The target is the glycine cleavage system H protein from Latilactobacillus.

Target sequence: MSNNDYFWTEEIAASIRRIGLTKGAQNEFGLIKFVDVPVEGQKMALDMPLVAIEAEKMVQELDSPLAGELVNVNTDLADNPELLNADNEKDAWIADIRISDN

Starting minibinder sequence: SEEVEEIREIYEKKFEGVKRRAIGEGKPETPEDLELSRIWLEGLEELLRRWAEAKERGASDAELMEILRQIWMHTFEVAVAMRLLR

The two are predicted to dock like this:
């Protein structure tokens, strides 16, 4: 399963993309019980874990779909992992990443 | 090295955060939690040694990233073990 199957991305500013969990991933994983998120400022490479999840149906790290520097992180996820099961897919956002404009 | 110390600080902070969430805020650490914390620290130190050796050797970005993946997964798996003890 490629990393793009679990994540949506959205351009929110020049060179900044928001990354979140798709409804497909939410449905595949079931209720999300425990989450570890990256730290703001962390440099990300492709195939580096963006998030670690314990859910009803799995315990897994999910690799980042983008490389860059994390400029924002949804810190509410730590105390409210159920946000990754939100009815509105856009509320299940994880991080904003600055990508290179090369 | 400066990079190794930066990585150590990131993951020590991350471990304290996930540990608190796994155990429950304000709840005391059990002897089993303390043993798991020791196991975590030993794994972190081994992985940081591998990072330092790989970096000195000029290892590829892919090899370096694999070591970082192992550090994060080790950190998360120990926290999950603490949560499952509850």
């Amino acid at each position: 399963m490629s990393n793009n199957d679990y994540f949506w991305t959205e351009e929110i500013a020049a060179s900044i993309r928001r990354i979140g969990l798709t409804k497909g991933a939410q449905n595949e994983f079931g209720l999300i019980k425990f989450v570890d998120v990256p730290v703001e400022g962390q440099k990300m490479a492709l195939d580096m874990p963006l998030v670690a999840i314990e859910a009803e149906k799995m315990v897994q790290e999910l690799d980042s779909p983008l490389a860059g520097e994390l400029v924002n992180v949804n810190t509410d996820l730590a105390d409210n992992p159920e946000l990754l099961n939100a009815d509105n897919e856009k509320d299940a956002w994880i991080a904003d990443i600055r990508i290179s404009d090369n | 090295s400066e990079e190794v110390e930066e990585i150590r600080e990131i993951y020590e902070k991350k471990f304290e955060g996930v540990k608190r969430r796994a155990i429950g805020e304000g709840k005391p650490e059990t002897p089993e939690d303390l043993e798991l914390s020791r196991i975590w620290l030993e794994g972190l130190e081994e992985l940081l040694r591998r990072w330092a050796e790989a970096k000195e050797r000029g290892a590829s970005d892919a090899e370096l990233m694999e070591i970082l993946r192992q550090i994060w997964m080790h950190t998360f798996e120990v926290a999950v073990a603490m949560r499952l003890l509850r």

All structures and binding outcomes described here were computed, not measured.

## Trial 1: V18Y/A79G

The starting design served as the parent until a variant outranked it. Its Val18, on helix 1, rested against target Asp36, and its Ala79, on helix 3, against target Phe34. The predicted consequence of V18Y/A79G for complex formation was a loss. No reliable bound arrangement emerged. Tyrosine may have crowded the target strand, or glycine may have loosened helix 3.

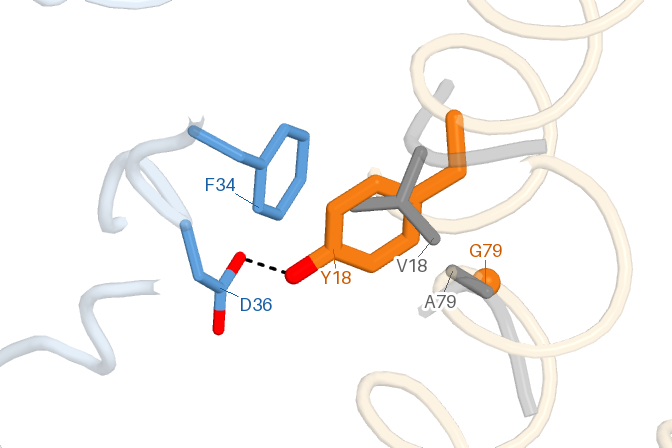
V18Y/A79G beside target Phe34 and Asp36, with old side chains gray, new ones orange and target residues blue. In every panel, a dashed line is a polar contact in that particular model; the text counts only contacts that most of the models share.

## Trial 2: V18Y/F76L

V18Y was next paired with a substitution at binder Phe76, whose ring lay across target strand residues Phe34, Asp36, Ala52 and Ile53. In silico, the V18Y/F76L variant's affinity declined sharply relative to the parent. Its contacts were uncertain, but the steeper fall than in trial 1 suggests that leucine could not replace the broad aromatic face.

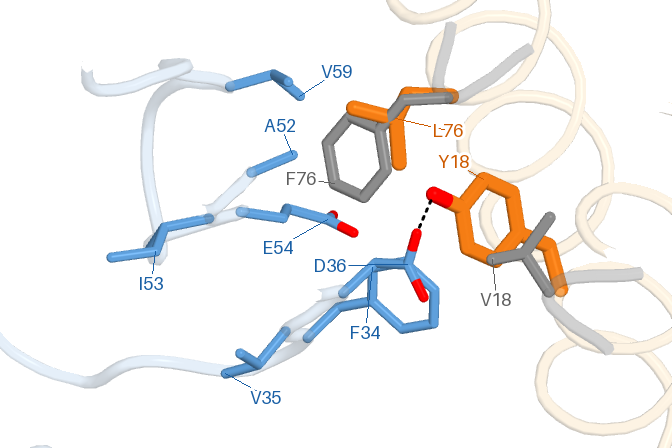
V18Y/F76L with target Phe34, Asp36, Ala52 and Ile53.

## Trial 3: K14L/F76K

Binder Lys14, changed here together with Phe76, formed a salt bridge with target Asp36 and a hydrogen bond to the backbone of target Val37. The K14L/F76K variant's affinity was estimated to be far lower than the parent's. It could not be placed with confidence. Leucine cannot make either polar interaction, and Lys76 would bring a charge onto a largely nonpolar patch, so both may have hurt.

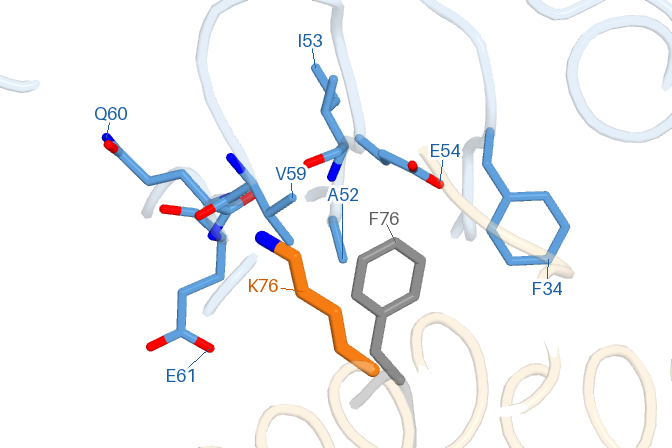
F76K, overlaid on the parent's pose, near target Phe34, Ala52 and Ile53.

## Trial 4: Q70E

Gln70, on the binder's helix 3, had no lasting contact with the target. Q70E made essentially no difference to predicted complex formation and was not kept. Glu70 also stayed clear of the target, probably explaining why the added charge mattered little.

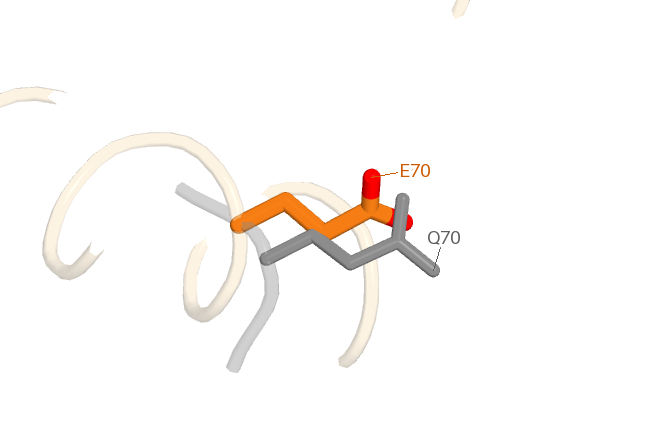
Q70E, with no target residue near enough to draw.

## Trial 5: W72Y/M73F

Binder Trp72 hydrogen-bonded to target Asp36 and also lay against target Val37, Pro38, Pro49, Leu50 and Val51. Its neighbor Met73 touched target Glu61. The computed affinity of W72Y/M73F fell far below the parent's. No dependable complex was obtained. Tyrosine is smaller than tryptophan and holds its hydrogen-bond donor elsewhere, a plausible cause, although this pair did not isolate it.

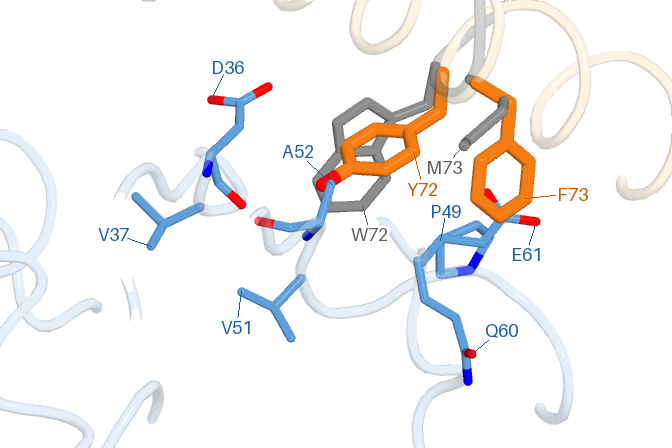
W72Y/M73F, overlaid on the parent's pose, with target Asp36, Pro49, Val51 and Glu61.

## Trial 6: V18E/A79L

This pair again replaced binder Val18 and Ala79, the small side chains facing target Asp36 and Phe34. The estimated affinity of V18E/A79L was lower than the parent's. The binding geometry was unresolved. Glutamate may have been repelled by the target's aspartate, and leucine may have needed more room than alanine left.

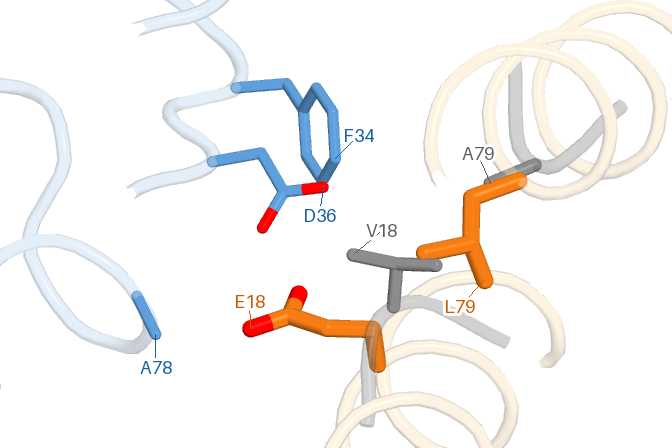
V18E/A79L near target Phe34, Asp36 and Ala78.

## Trial 7: K14R/R83H

Binder Lys14 paired with target Asp36, while binder Arg83 leaned on target Phe34 and formed a salt bridge with target Glu54. For modelled complex formation, K14R/R83H meant a loss. The new contacts could not be assigned. Arginine retains lysine's charge in a different shape, whereas the shorter, mostly neutral histidine would probably give up the salt bridge.

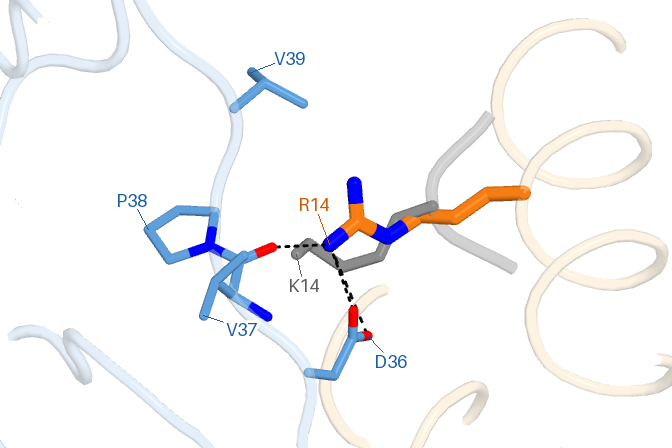
K14R beside target Asp36, Val37 and Pro38.

## Trial 8: M73K

Binder Met73, which lay against target Glu61, was now replaced alone. In silico, the M73K variant's affinity declined relative to the parent. Lysine beside glutamate might suggest a salt bridge, but no trustworthy pose supported one. The position may depend more on nonpolar packing, since a charged group pays to shed its water.

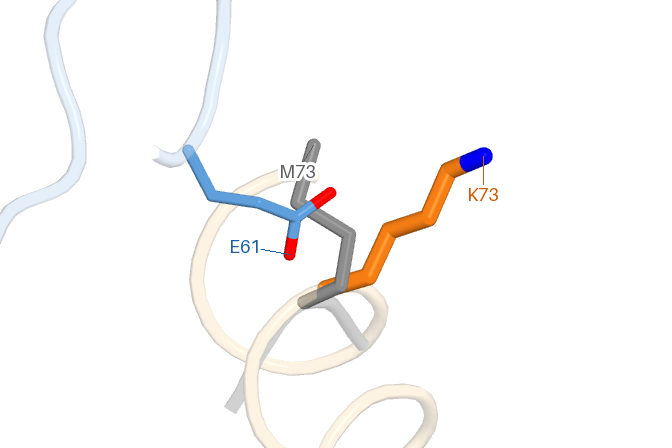
M73K next to target Glu61.

## Trial 9: V18L

Binder Val18 touched only target Asp36, and V18L lengthened it by one carbon. The variant's affinity was estimated to be far higher than the parent's, and it became the new parent.

Leu18 reached target Phe34 as well as Asp36. Elsewhere, binder Met73 gained contact with target Val59 and Gln60, and binder Phe76 with target Val35, while binder Trp72 lost target Pro38. Leucine probably filled a gap beside the target's aromatic ring, letting helix 3 settle more favorably too.

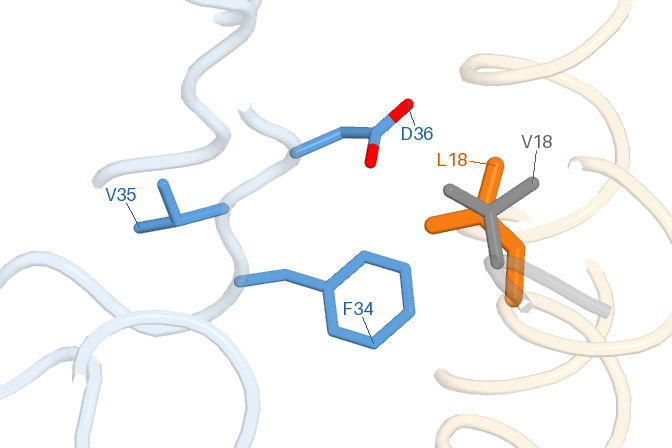
V18L with target Phe34, Val35 and Asp36.

## Trial 10: L84F

Leu84, near the end of the binder's helix 3, only grazed target Glu54. L84F left predicted complex formation about unchanged and was not carried forward. Phe84 found no steady partner on the target, so its larger surface apparently went unused.

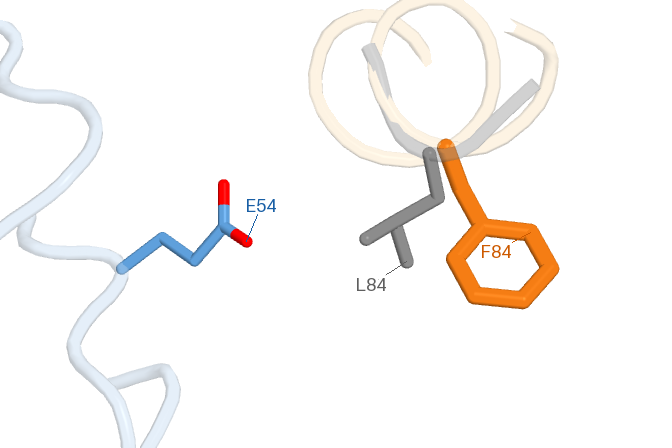
L84F near target Glu54.

## Trial 11: R21K/A22I

Binder Arg21 lay against target Phe34 and Ala78, hydrogen-bonded to the backbones of target Val35 and Ala78, and formed a salt bridge with target Asp36. Binder Ala22 also met target Phe34. The computed affinity of R21K/A22I dropped steeply from the parent's. No convincing pose remained. Lysine lacks arginine's flat array of hydrogen-bond donors, and branched isoleucine may have crowded the ring.

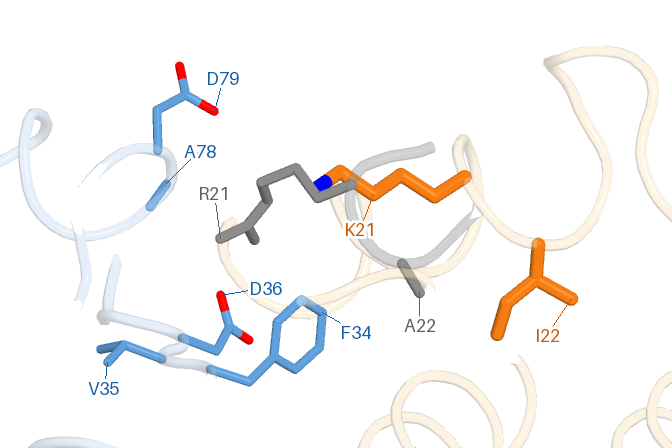
R21K/A22I, overlaid on the parent's pose, with target Phe34, Val35, Asp36 and Ala78.

## Trial 12: M73W/E77L

Binder Met73 ran along target Val59, Gln60 and Glu61, with a backbone hydrogen bond to the last, while binder Glu77 just brushed target Val59. The M73W/E77L variant's estimated affinity was higher than the parent's, and both substitutions were kept.

Trp73 covered the same stretch without the hydrogen bond, Leu77 still made only glancing contact, and binder Trp72 regained target Pro38. A broad ring may have fitted the strand better, or removing a negative charge near an acidic target may have helped.

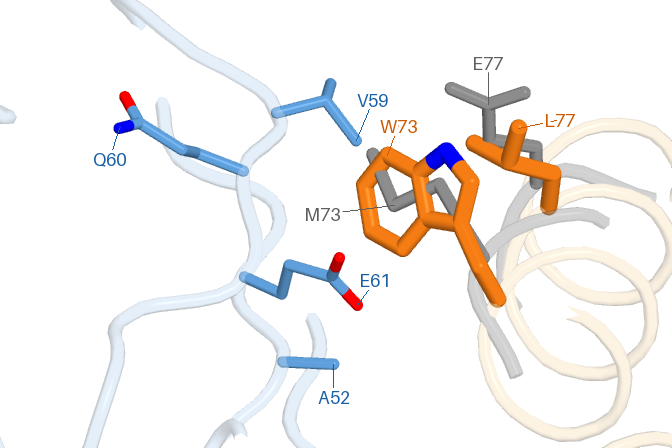
M73W/E77L with target Val59, Gln60 and Glu61.

## Trial 13: R50E/W73F

Arg50, on the binder's helix 2, made no consistent target contact, whereas binder Trp73 covered target Val59, Gln60 and Glu61. The predicted effect of R50E/W73F on complex formation was a gain, making this variant the parent.

Phe73 kept that packing and restored the backbone hydrogen bond to target Glu61, while Glu50 remained out of contact. The smaller ring may have allowed a closer fit, though an indirect effect of R50E cannot be excluded. Phenylalanine's acceptance here also points to W72Y as the likelier problem in trial 5.

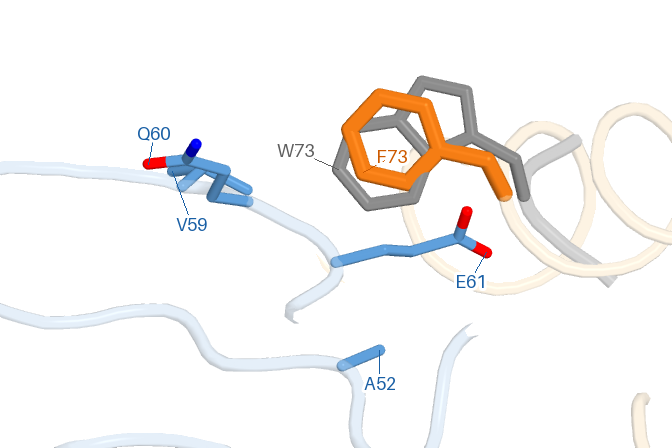
W73F with target Ala52, Val59, Gln60 and Glu61.

## Trial 14: L18K/A22G

Binder Leu18 spanned target Phe34 and Asp36, and binder Ala22 now only skimmed that phenylalanine. In silico, the L18K/A22G variant's affinity declined greatly relative to the parent. Its placement was uncertain. Any attraction between lysine and the aspartate apparently could not offset poorer nonpolar packing, a helix made more flexible by glycine, or both.

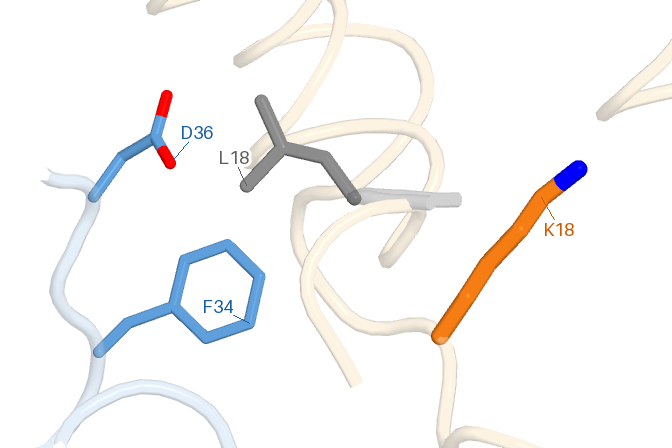
L18K, overlaid on the parent's pose, beside target Phe34 and Asp36.

## Trial 15: F76Y/R83N

Binder Phe76 now contacted target Phe34 through Asp36, Ala52 through Glu54, and Val59. Binder Arg83 lay against target Lys33 and Phe34 and paired with target Glu54. Affinity for F76Y/R83N was estimated to be much lower than for the parent. No reliable structure showed why. Tyrosine might bury a hydroxyl without a partner, and short, neutral asparagine cannot form the salt bridge.

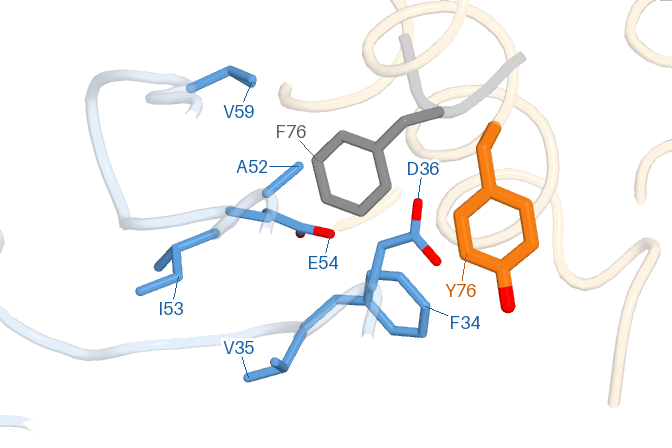
F76Y among target Phe34, Asp36, Ala52, Glu54 and Val59.

## Trial 16: L18F

Binder Leu18, lying against target Phe34 and Asp36, was exchanged for an aromatic residue. L18F brought a large loss in predicted complex formation.

Phe18 touched the same residues, and binder Arg69 gained contact with target Glu61. However, binder Phe73 lost its backbone hydrogen bond to that glutamate, and binder Phe76 drew away from target Glu54 and Val59. The bulkier ring probably shifted the binder, disturbing helix 3 while its own contacts looked intact.

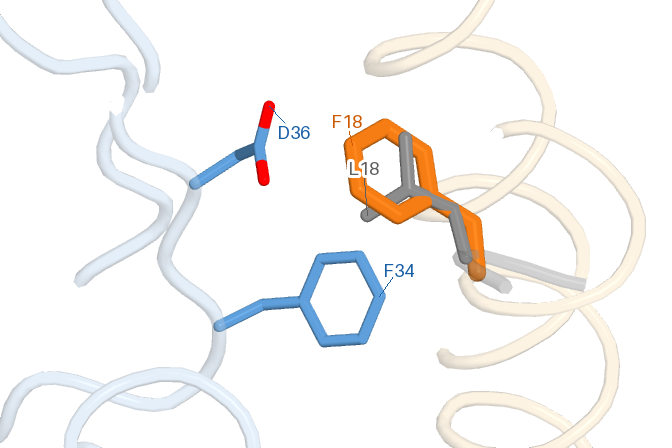
L18F beside target Phe34 and Asp36.

## Trial 17: A22L

Binder Ala22 made only a faint contact with target Phe34. The A22L variant's computed affinity fell far below the parent's. No credible bound pose emerged. Together with trial 11, this suggests that the position has little room: a light contact need not mean an empty pocket.

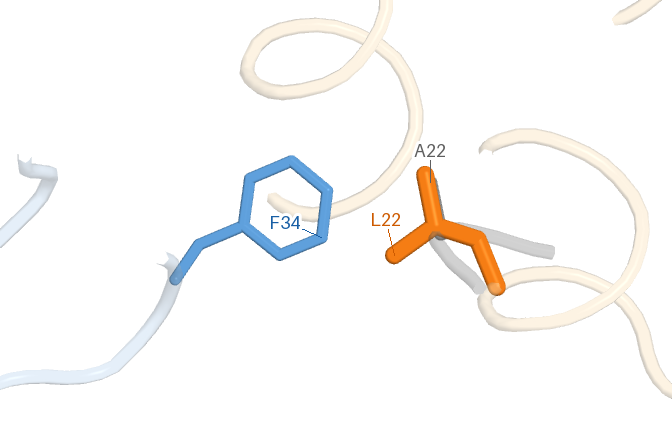
A22L next to target Phe34.

## Trial 18: F73D/F76V

Binder Phe73 covered target Val59 through Glu61, and binder Phe76 the adjoining patch around target Phe34 and Ala52. The F73D/F76V variant's affinity was estimated to be far lower than the parent's. Its interface could not be defined. Removing both rings probably stripped away much of the packing, and aspartate may also have repelled target Glu61.

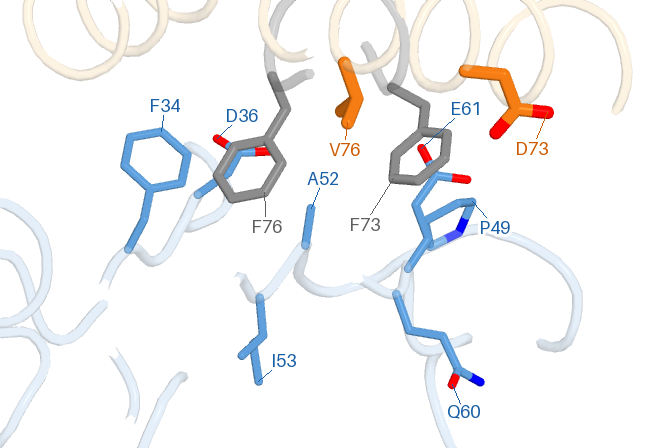
F73D/F76V with target Phe34, Ala52, Gln60 and Glu61.

## Trial 19: R21I/L77D

In this parent, binder Arg21 rested on target Phe34 and Ala78, and binder Leu77 on target Val59. The modelled consequence of R21I/L77D for complex formation was a heavy loss. The variant's position on the target was unclear. Isoleucine may have lacked arginine's reach, while aspartate would set a charge against a nonpolar side chain.

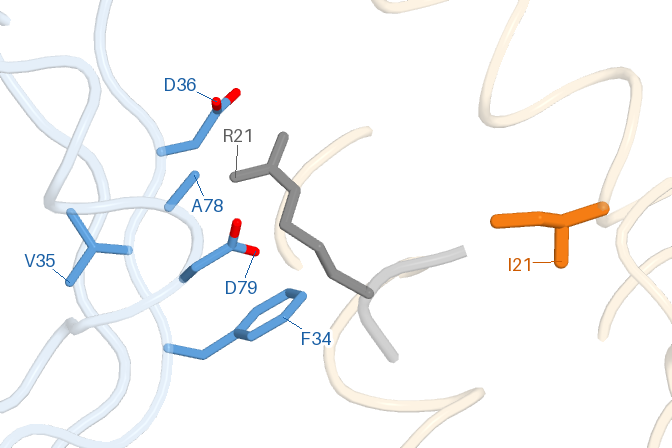
R21I, overlaid on the parent's pose, with target Phe34, Asp36 and Ala78.

## What the target wants from a binder

The best design came from trial 13. It carried V18L/R50E/M73F/E77L relative to the start, ranked far above it in predicted binding, and had a confidently modelled interface.

Final sequence: SEEVEEIREIYEKKFEGLKRRAIGEGKPETPEDLELSRIWLEGLEELLREWAEAKERGASDAELMEILRQIWFHTFLVAVAMRLLR

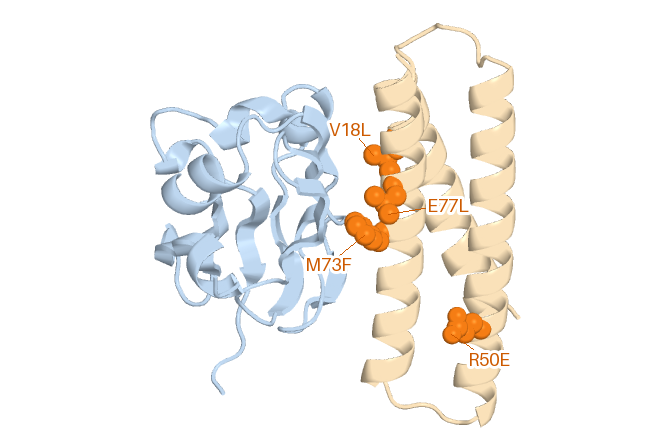
The final complex, with the target pale blue, the binder pale orange and side chains that differ from the start as orange spheres.

The predictions favor aromatic side chains on helix 3 laid across the target's strands. Binder Trp72 supplies broad packing and a hydrogen bond to target Asp36, Phe76 covers the patch around target Phe34 and Ala52, and Phe73 follows target Val59 through Glu61. Every variant that replaced Trp72 or Phe76 ranked far lower, although each carried a second substitution. Phe73, Leu77 and Glu50 also entered the binder through paired substitutions, so their individual contributions remain unknown.

On helix 1, the predictions favor a close match in size beside target Phe34. Leucine at binder position 18 clearly outranked both valine and phenylalanine, and position 22 appears to need a small residue such as alanine. Around this core, they favor keeping binder Lys14 and Arg83 for salt bridges to target Asp36 and Glu54, and binder Arg21 and Ala79 against target Phe34, again on evidence from pairs.

The changes to avoid, by these predictions, are charges at binder positions 18, 73 and 76, even with an opposite charge nearby, and excess bulk at 18 or 22. Substitutions with little or no target contact, as at binder positions 70 and 84, offered no predicted benefit on their own.